Tuning a minibinder against YybR

The starting design was a helical minibinder of 66 residues, lying against YybR, a putative bacterial helix-turn-helix transcriptional regulator, mainly through its first helix, third helix and tail. All structures and binding effects here were predicted by computer, and none was measured.

Target: MAKKKKAARPASKRATKPASKPCPTRRSPCPIACTLDVIGDRWTLLVVRDLFLGRTRFKEFTASPESIPTNILSERLQRLLQSGVIKQVPASDGSKRLAYELTDKGDALRPLIKAVTKWGLQWEEGTRIGMTPLEK

Starting binder: SEQAYIDYVNRNADFLERQHSNPKILKKVKRIRKKFIRLIREYPDLFEEVIKEFDLEVADIMFMKN

Predicted structure:
């Protein structure tokens, strides 16, 4: 005779994670959806790519082969700043101009950008890793 | 042409060498350059397959921490 109280998986399972910050504008708590709210457009991962390749300045991002419009680039850099993916720092050349750097949060995108690159190479015909077209 | 593929390998290897200062990474880039130039010459009917494998190796290195 079983007299066990029927307890669903207890809510007392160790949920030691700190209280989540408010997310009043999020469409869902899904981590994929939240990630896409930060990087899920046709431009933002290209800026992240360029940061990983050592680009740090606004003009360098505009020189990318995809020709990012400057108003779009400004908005995407602001979103990356506000989300904590990048920060502004003094330029490494000693000038008074500011540059952009990946934060620890931004650097954690490294496995993702590599996976996206490899997927494109494997599944999208005609893609190449180099910036210069292959000549015949 | 074979030379166009060799030039492609050399351009990307040169780029990786400029991007990295870690001696272990630079040694890997040197090995990849030699390997793929040899494969291009050895397997002329497989240039597309060889270049695809080369690009995958470059992708592994391109995003390594310096």
């Amino acid at each position: 005779m079983a007299k066990k109280k029927k307890a669903a998986r207890p809510a007392s399972k160790r949920a030691t994670k700190p209280a989540s910050k408010p997310c009043p504008t999020r469409r869902s708590p899904c981590p994929i959806a939240c990630t896409l709210d930060v990087i899920g457009d046709r431009w933002t991962l290209l800026v992240v790519r360029d940061l990983f390749l050592g680009r740090t300045r606004f003009k360098e991002f505009t020189a990318s082969p995809e020709s990012i419009p400057t108003n779009i680039l400004s908005e995407r850099l602001q979103r990356l700043l506000q989300s904590g993916v990048i920060k502004q720092v003094p330029a490494s050349d000693g000038s008074k101009r500011l540059a952009y750097e990946l934060t620890d949060k931004g650097d954690a995108l490294r496995p993702l950008i590599k996976a996206v690159t490899k997927w494109g190479l494997q599944w999208e015909e005609g893609t190449r890793i180099g910036m210069t077209p292959l000549e015949k | 042409s074979e030379q166009a593929y060799i030039d492609y390998v050399n351009r990307n290897a040169d780029f990786l060498e400029r991007q990295h200062s870690n001696p272990k990474i630079l040694k890997k880039v040197k090995r990849i350059r030699k390997k793929f130039i040899r494969l291009i010459r050895e397997y002329p009917d497989l240039f597309e397959e060889v270049i695809k494998e080369f690009d995958l190796e470059v992708a592994d290195i391109m995003f390594m921490k310096n």

On the binder's first helix, Tyr5 and Tyr8 reached a target loop running from Arg128 to Leu134, and Phe15 touched target Leu53. The third helix lay across target Lys118, Leu121, Gln122 and that same loop. In the tail, Phe63 sat among target Arg49, Phe52, Ile113, Lys114 and Thr117. Each mutant was compared with the best design up to that point, called the parent.

1. The first mutant combined Tyr8 to Met, Phe47 to Tyr and Leu56 to Phe. Tyr8 had touched target Arg128 and Leu134 and hydrogen bonded to the Ile129 backbone, Leu56 had rested on target Lys118 and Leu121, and Phe47 had no steady contact. The modelled interaction got stronger, and this became the parent. Met8 kept only Arg128, Tyr47 stayed off the target, and Phe56 added target Gln122. Binder Asn12 also gained hydrogen bonds to the target backbone at Ile129 and Met131. Wider coverage by the Phe56 ring may have helped, but no single mutation could be credited.

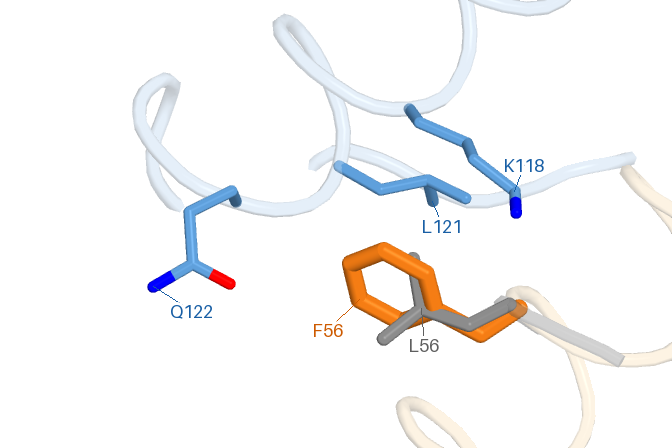
Leu56 to Phe beside target Lys118, Leu121 and Gln122, with the old side chain gray, the new one orange and target residues blue. Dashes in these pictures mark polar contacts in a single prediction; the text counts only contacts that most of the models share.

2. Next came Phe63 to Ile with Lys65 to Glu, both in the tail. Phe63 had nestled against target Phe52, Ile113 and Lys114, while Lys65 formed a salt bridge with target Asp107. The modelled interaction became much weaker, and the complex could not be placed reliably. Losing the ring and putting an acid beside Asp107 could both have hurt.

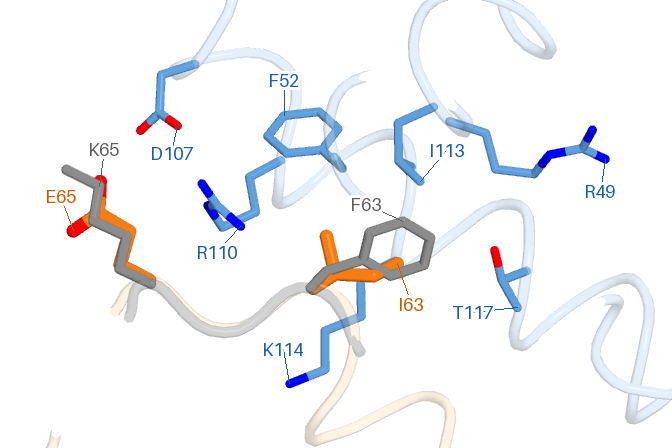
Phe63 to Ile and Lys65 to Glu, with target Phe52, Asp107, Arg110, Ile113 and Lys114.

3. Phe63 to Lys changed only the ring lying against target Phe52, Ile113 and Lys114. This greatly weakened the modelled interaction and left the binder's position uncertain. A positive charge probably suited neither the hydrophobic patch nor the basic residues around it.

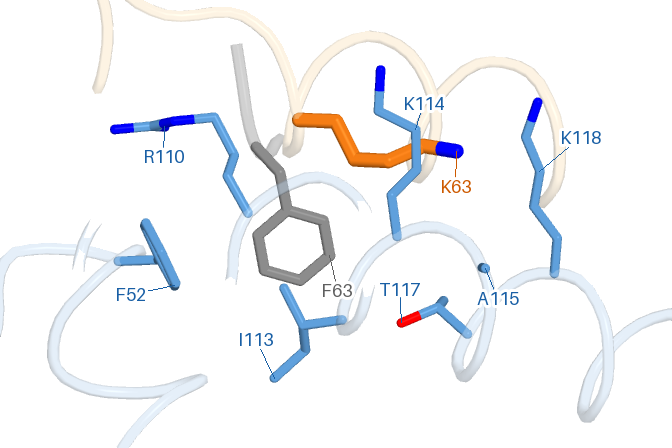
Phe63 to Lys laid onto the parent's pose, near target Phe52, Arg110, Ile113 and Lys114.

4. His20 to Phe altered a binder loop residue with no lasting target contact. The modelled interaction strengthened, so the mutation was carried forward. Phe20 made no steady contact either, although the backbone of binder Met64 gained a hydrogen bond to target Arg110. The contacts offered no direct explanation.

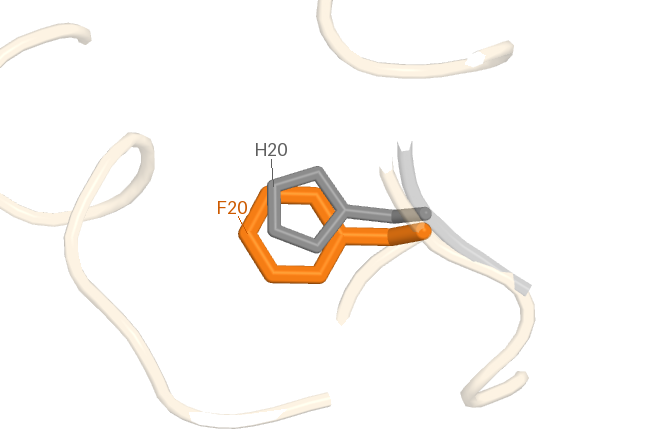
His20 to Phe, with no target residue close enough to draw.

5. Leu16 to Val shortened a first-helix side chain that had leaned on target Met131. The result was a weaker modelled interaction. Val16 had no steady contact, so it was probably too short to reach.

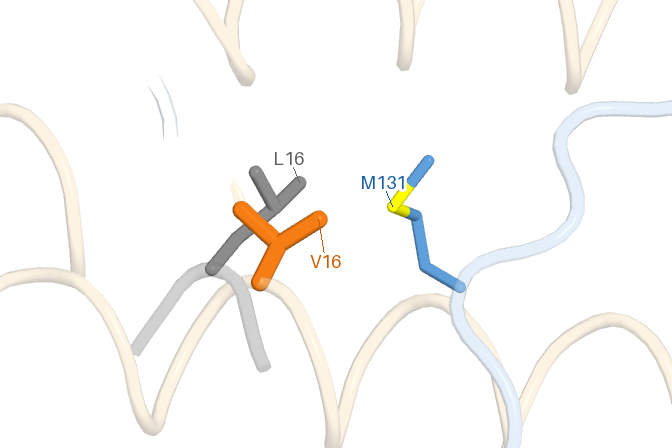
Leu16 to Val beside target Met131.

6. Phe63 to Ala reduced the tail's ring, held among target Phe52, Ile113 and Lys114, to a methyl group. The modelled interaction weakened sharply, with no dependable binding arrangement. Since Ala added no charge, this and the Lys mutant pointed to the ring itself as an anchor.

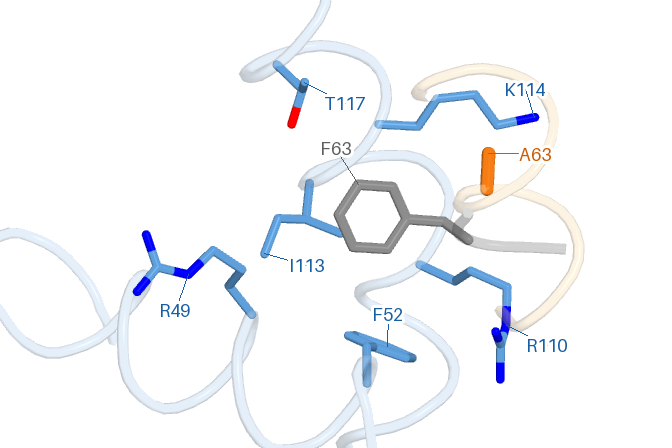
Phe63 to Ala laid onto the parent's pose, among target Arg49, Phe52, Ile113 and Lys114.

7. Phe56 to Leu was paired with Met62 to Gln on the third helix. Phe56 had covered target Lys118, Leu121 and Gln122, and Met62 had spanned target Leu53, Ile129 and Met131. Together they made the modelled interaction far weaker. Leu56 lost Gln122, and Gln62 retained only Leu53. A polar amide plausibly fitted that greasy cluster poorly, though the two effects were not separated.

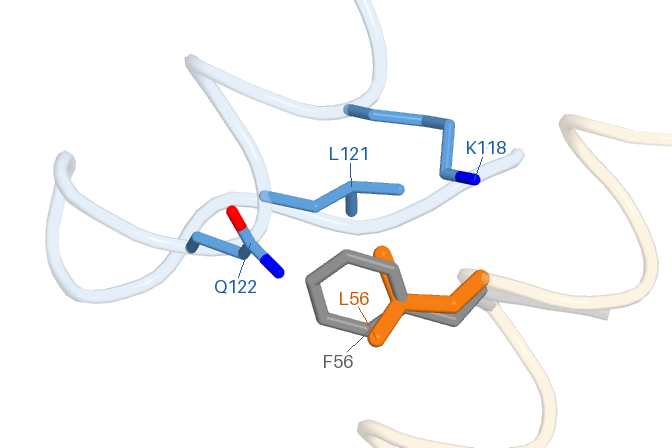
Phe56 to Leu beside target Lys118, Leu121 and Gln122.

8. Leu16 to Tyr put an aromatic ring where the binder had touched target Met131. The modelled interaction came out weaker. Tyr16 lost Met131 and only grazed target Ile129, and binder Asn12 lost its hydrogen bond to that residue. With both smaller Val and larger Tyr faring worse, the site seemed to favor Leu's size and shape.

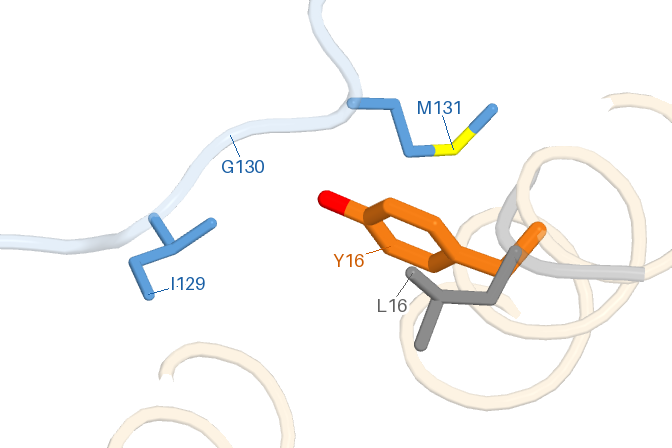
Leu16 to Tyr near target Ile129, Gly130 and Met131.

9. Asp55 to Asn neutralized a third-helix residue that had a salt bridge with target Arg128, a hydrogen bond to the Ile129 backbone and contact with Leu121. The modelled interaction got much weaker. Asn55 kept the packing and hydrogen bond but not the salt bridge, and binder Ile51 also lost Arg128. As Asn and Asp are nearly the same shape, the charge was probably what mattered.

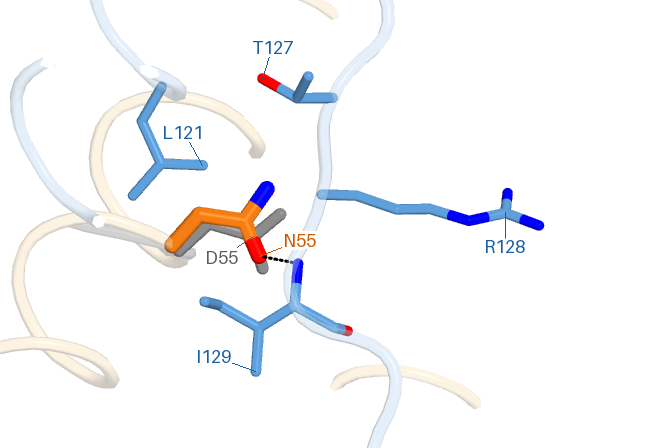
Asp55 to Asn among target Leu121, Thr127, Arg128 and Ile129.

10. Asn12 to Trp came with Met62 to Leu. Asn12 had hydrogen bonded to the backbone of target Ile129, and Met62 had touched target Leu53, Ile129 and Met131. The pair weakened the modelled interaction. Trp12 spread over target Ile129, Thr132 and Pro133 and bonded to the Gly130 backbone, but Leu62 reached only Leu53. Binder positions 15, 16 and 62 all lost target Met131, which may have outweighed the new contacts.

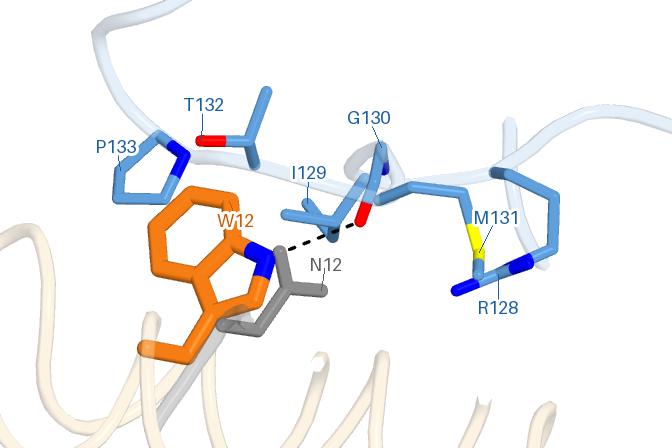
Asn12 to Trp along the target loop from Arg128 to Pro133.

11. Gln19 to Phe was combined with Met64 to Leu. Gln19, on the first helix, had only brushed target Phe52 and Leu53, while Met64 bonded to target Arg110 through its own backbone. A stronger modelled interaction made this the new parent. Phe19 settled onto Leu53, Leu64 kept the backbone bond, and binder Arg11 gained a hydrogen bond to the backbone of target Met131. Covering Leu53 with a hydrophobic ring was a plausible gain, but neither mutation was tested alone.

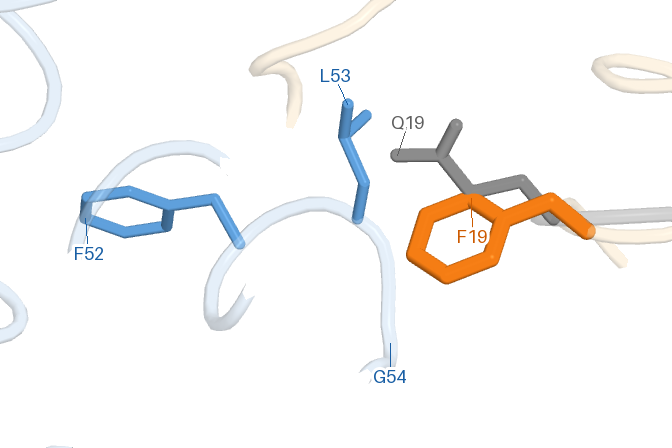
Gln19 to Phe beside target Phe52, Leu53 and Gly54.

12. Ile51 to Leu reshaped a third-helix side chain resting on target Arg128. The modelled interaction was essentially unchanged, and the parent was kept. Leu51 made the same contact, suggesting that either isomer could lie along the arginine's hydrocarbon stem.

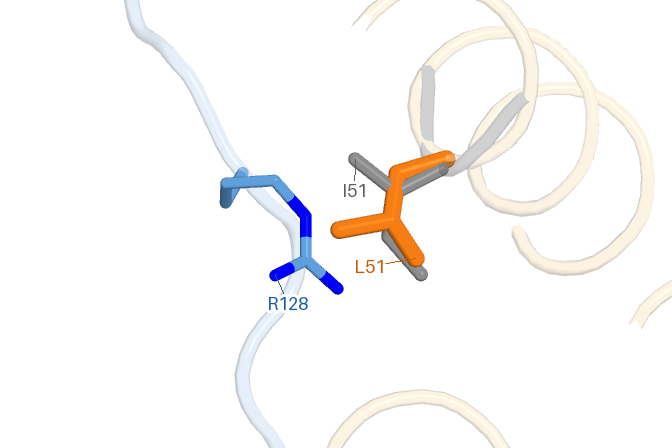
Ile51 to Leu beside target Arg128.

13. Asp60 to Gly removed a third-helix acid that had formed salt bridges with target Lys114 and Lys118. This left the modelled interaction weaker. Gly60 hardly reached either lysine. The lost charge pairing was the likely cost, and glycine may also have loosened the helix.

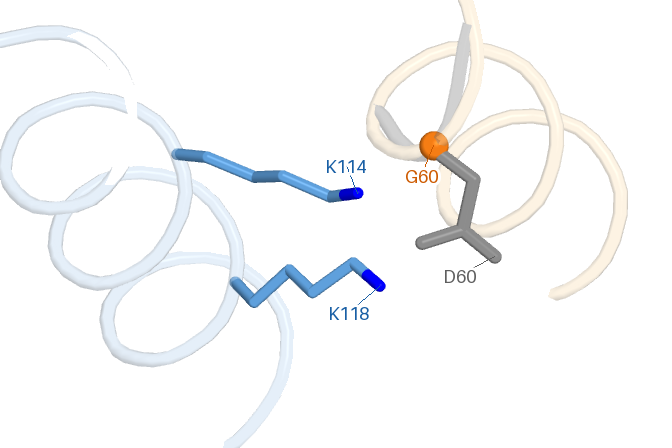
Asp60 to Gly near target Lys114 and Lys118.

14. Ile51 to Gln, Asp55 to Tyr and Ala59 to Tyr were made together on the third helix. Ile51 and Asp55 had both engaged target Arg128, and Ala59 had sat just within reach of target Thr117, Lys118, Leu121 and Ile129. The modelled interaction was far weaker, and no trustworthy pose emerged. Losing the Asp55 charge had already proved costly, and two large rings may also have crowded the interface.

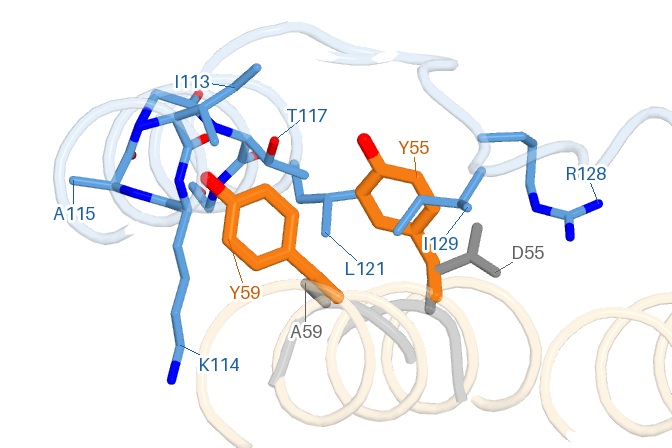
Asp55 to Tyr and Ala59 to Tyr laid onto the parent's pose, near target Thr117, Lys118, Leu121, Arg128 and Ile129.

15. Asn12 to Met accompanied Asp55 to Asn. Asn12 had bonded to the target backbone at Ile129 and Met131, and Asp55 had paired with target Arg128. The mutant showed a much weaker modelled interaction. Met12 touched Ile129 without hydrogen bonding, and Asn55 again lacked the salt bridge. Because Asp55 to Asn alone had caused a large loss, Met12's share was unclear.

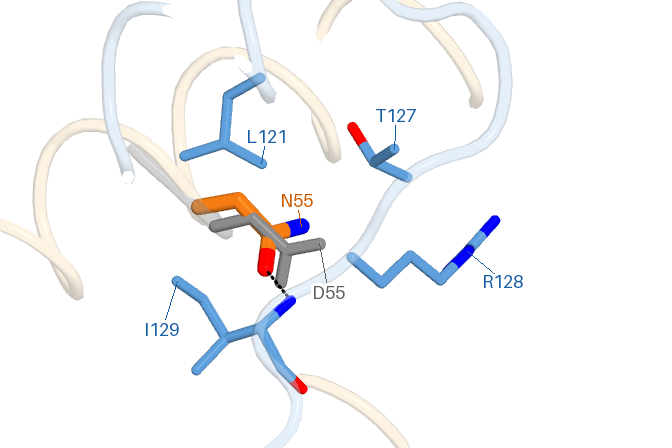
Asp55 to Asn beside target Leu121, Thr127, Arg128 and Ile129.

16. Asp60 to Ser placed a hydroxyl where the binder's acid had bridged target Lys114 and Lys118. The modelled interaction weakened. Ser60 made a hydrogen bond to Lys118 but lost Lys114. Taken with the Gly mutant, this suggested that the two lysines favored a negative charge over a neutral partner.

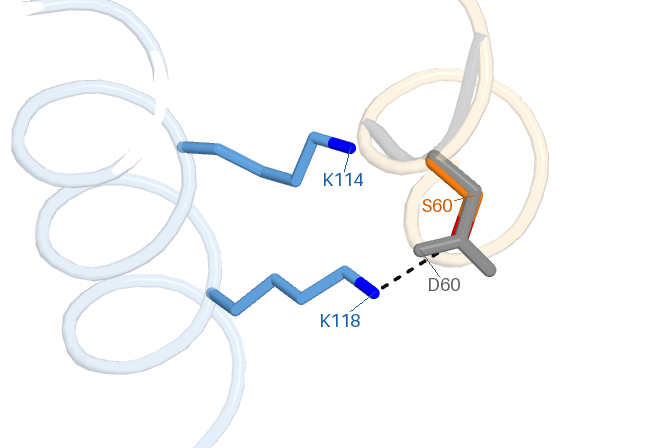
Asp60 to Ser near target Lys114 and Lys118.

17. This mutant carried Phe19 to Gly, Ala59 to Met and Leu64 to Met. Phe19 had covered target Leu53, Ala59 had skimmed the target helix around Lys118, and the Leu64 backbone had bonded to target Arg110. The modelled interaction got far weaker. Gly19 lost contact, Met59 pressed against target Thr117, Lys118, Leu121 and Ile129, and Met64 kept the backbone bond. Uncovering Leu53, destabilizing the first helix with glycine or crowding at position 59 could each have contributed.

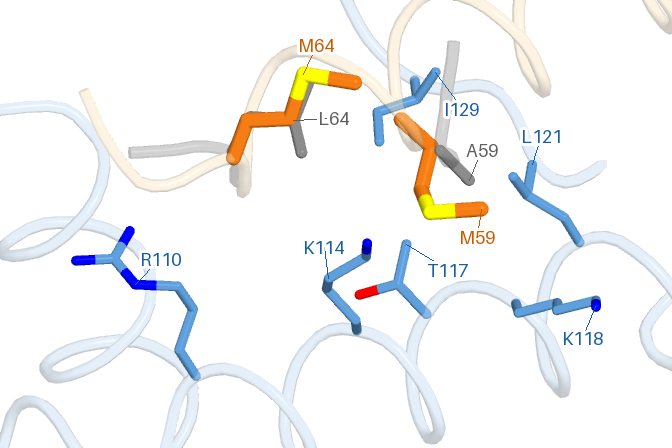
Ala59 to Met and Leu64 to Met, with target Arg110, Thr117, Lys118, Leu121 and Ile129.

The best design was mutant 11, which carried Tyr8 to Met, Gln19 to Phe, His20 to Phe, Phe47 to Tyr, Leu56 to Phe and Met64 to Leu. Its modelled interaction was far stronger than the starting design's, and its interface was predicted with confidence.

Final binder: SEQAYIDMVNRNADFLERFFSNPKILKKVKRIRKKFIRLIREYPDLYEEVIKEFDFEVADIMFLKN

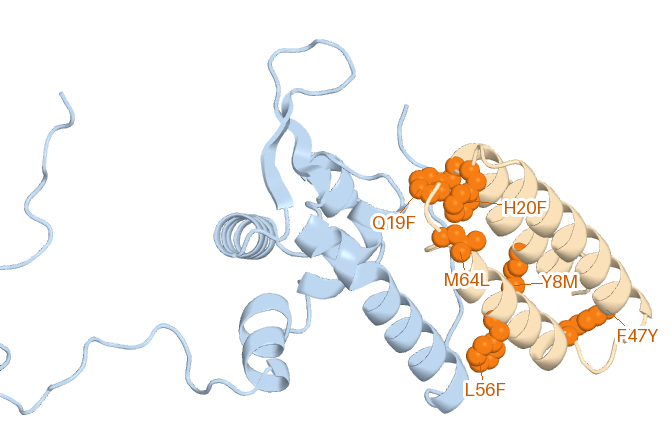
The final complex, with the target pale blue, the binder pale orange and side chains that differ from the start shown as orange spheres.

For this target, the predictions most clearly favored an aromatic ring at binder position 63 against target Phe52 and Ile113, and an acid at 55 facing target Arg128. They also favored an acid at 60 between target Lys114 and Lys118, and Leu at 16 on target Met131. Support for the binder's Phe19, Phe56, Met62, Asn12 and Lys65 came only from combined mutations. It pointed to hydrophobic cover for target Leu53, Leu121 and Ile129, a hydrogen-bonding partner for the target loop's backbone, and a positive charge near target Asp107. Binder position 51 accepted Ile or Leu, and Phe at 20 was favored for unclear reasons. The predictions argued against removing the ring at 63, neutralizing either acid, resizing Leu16 and, more tentatively, adding bulk at 59.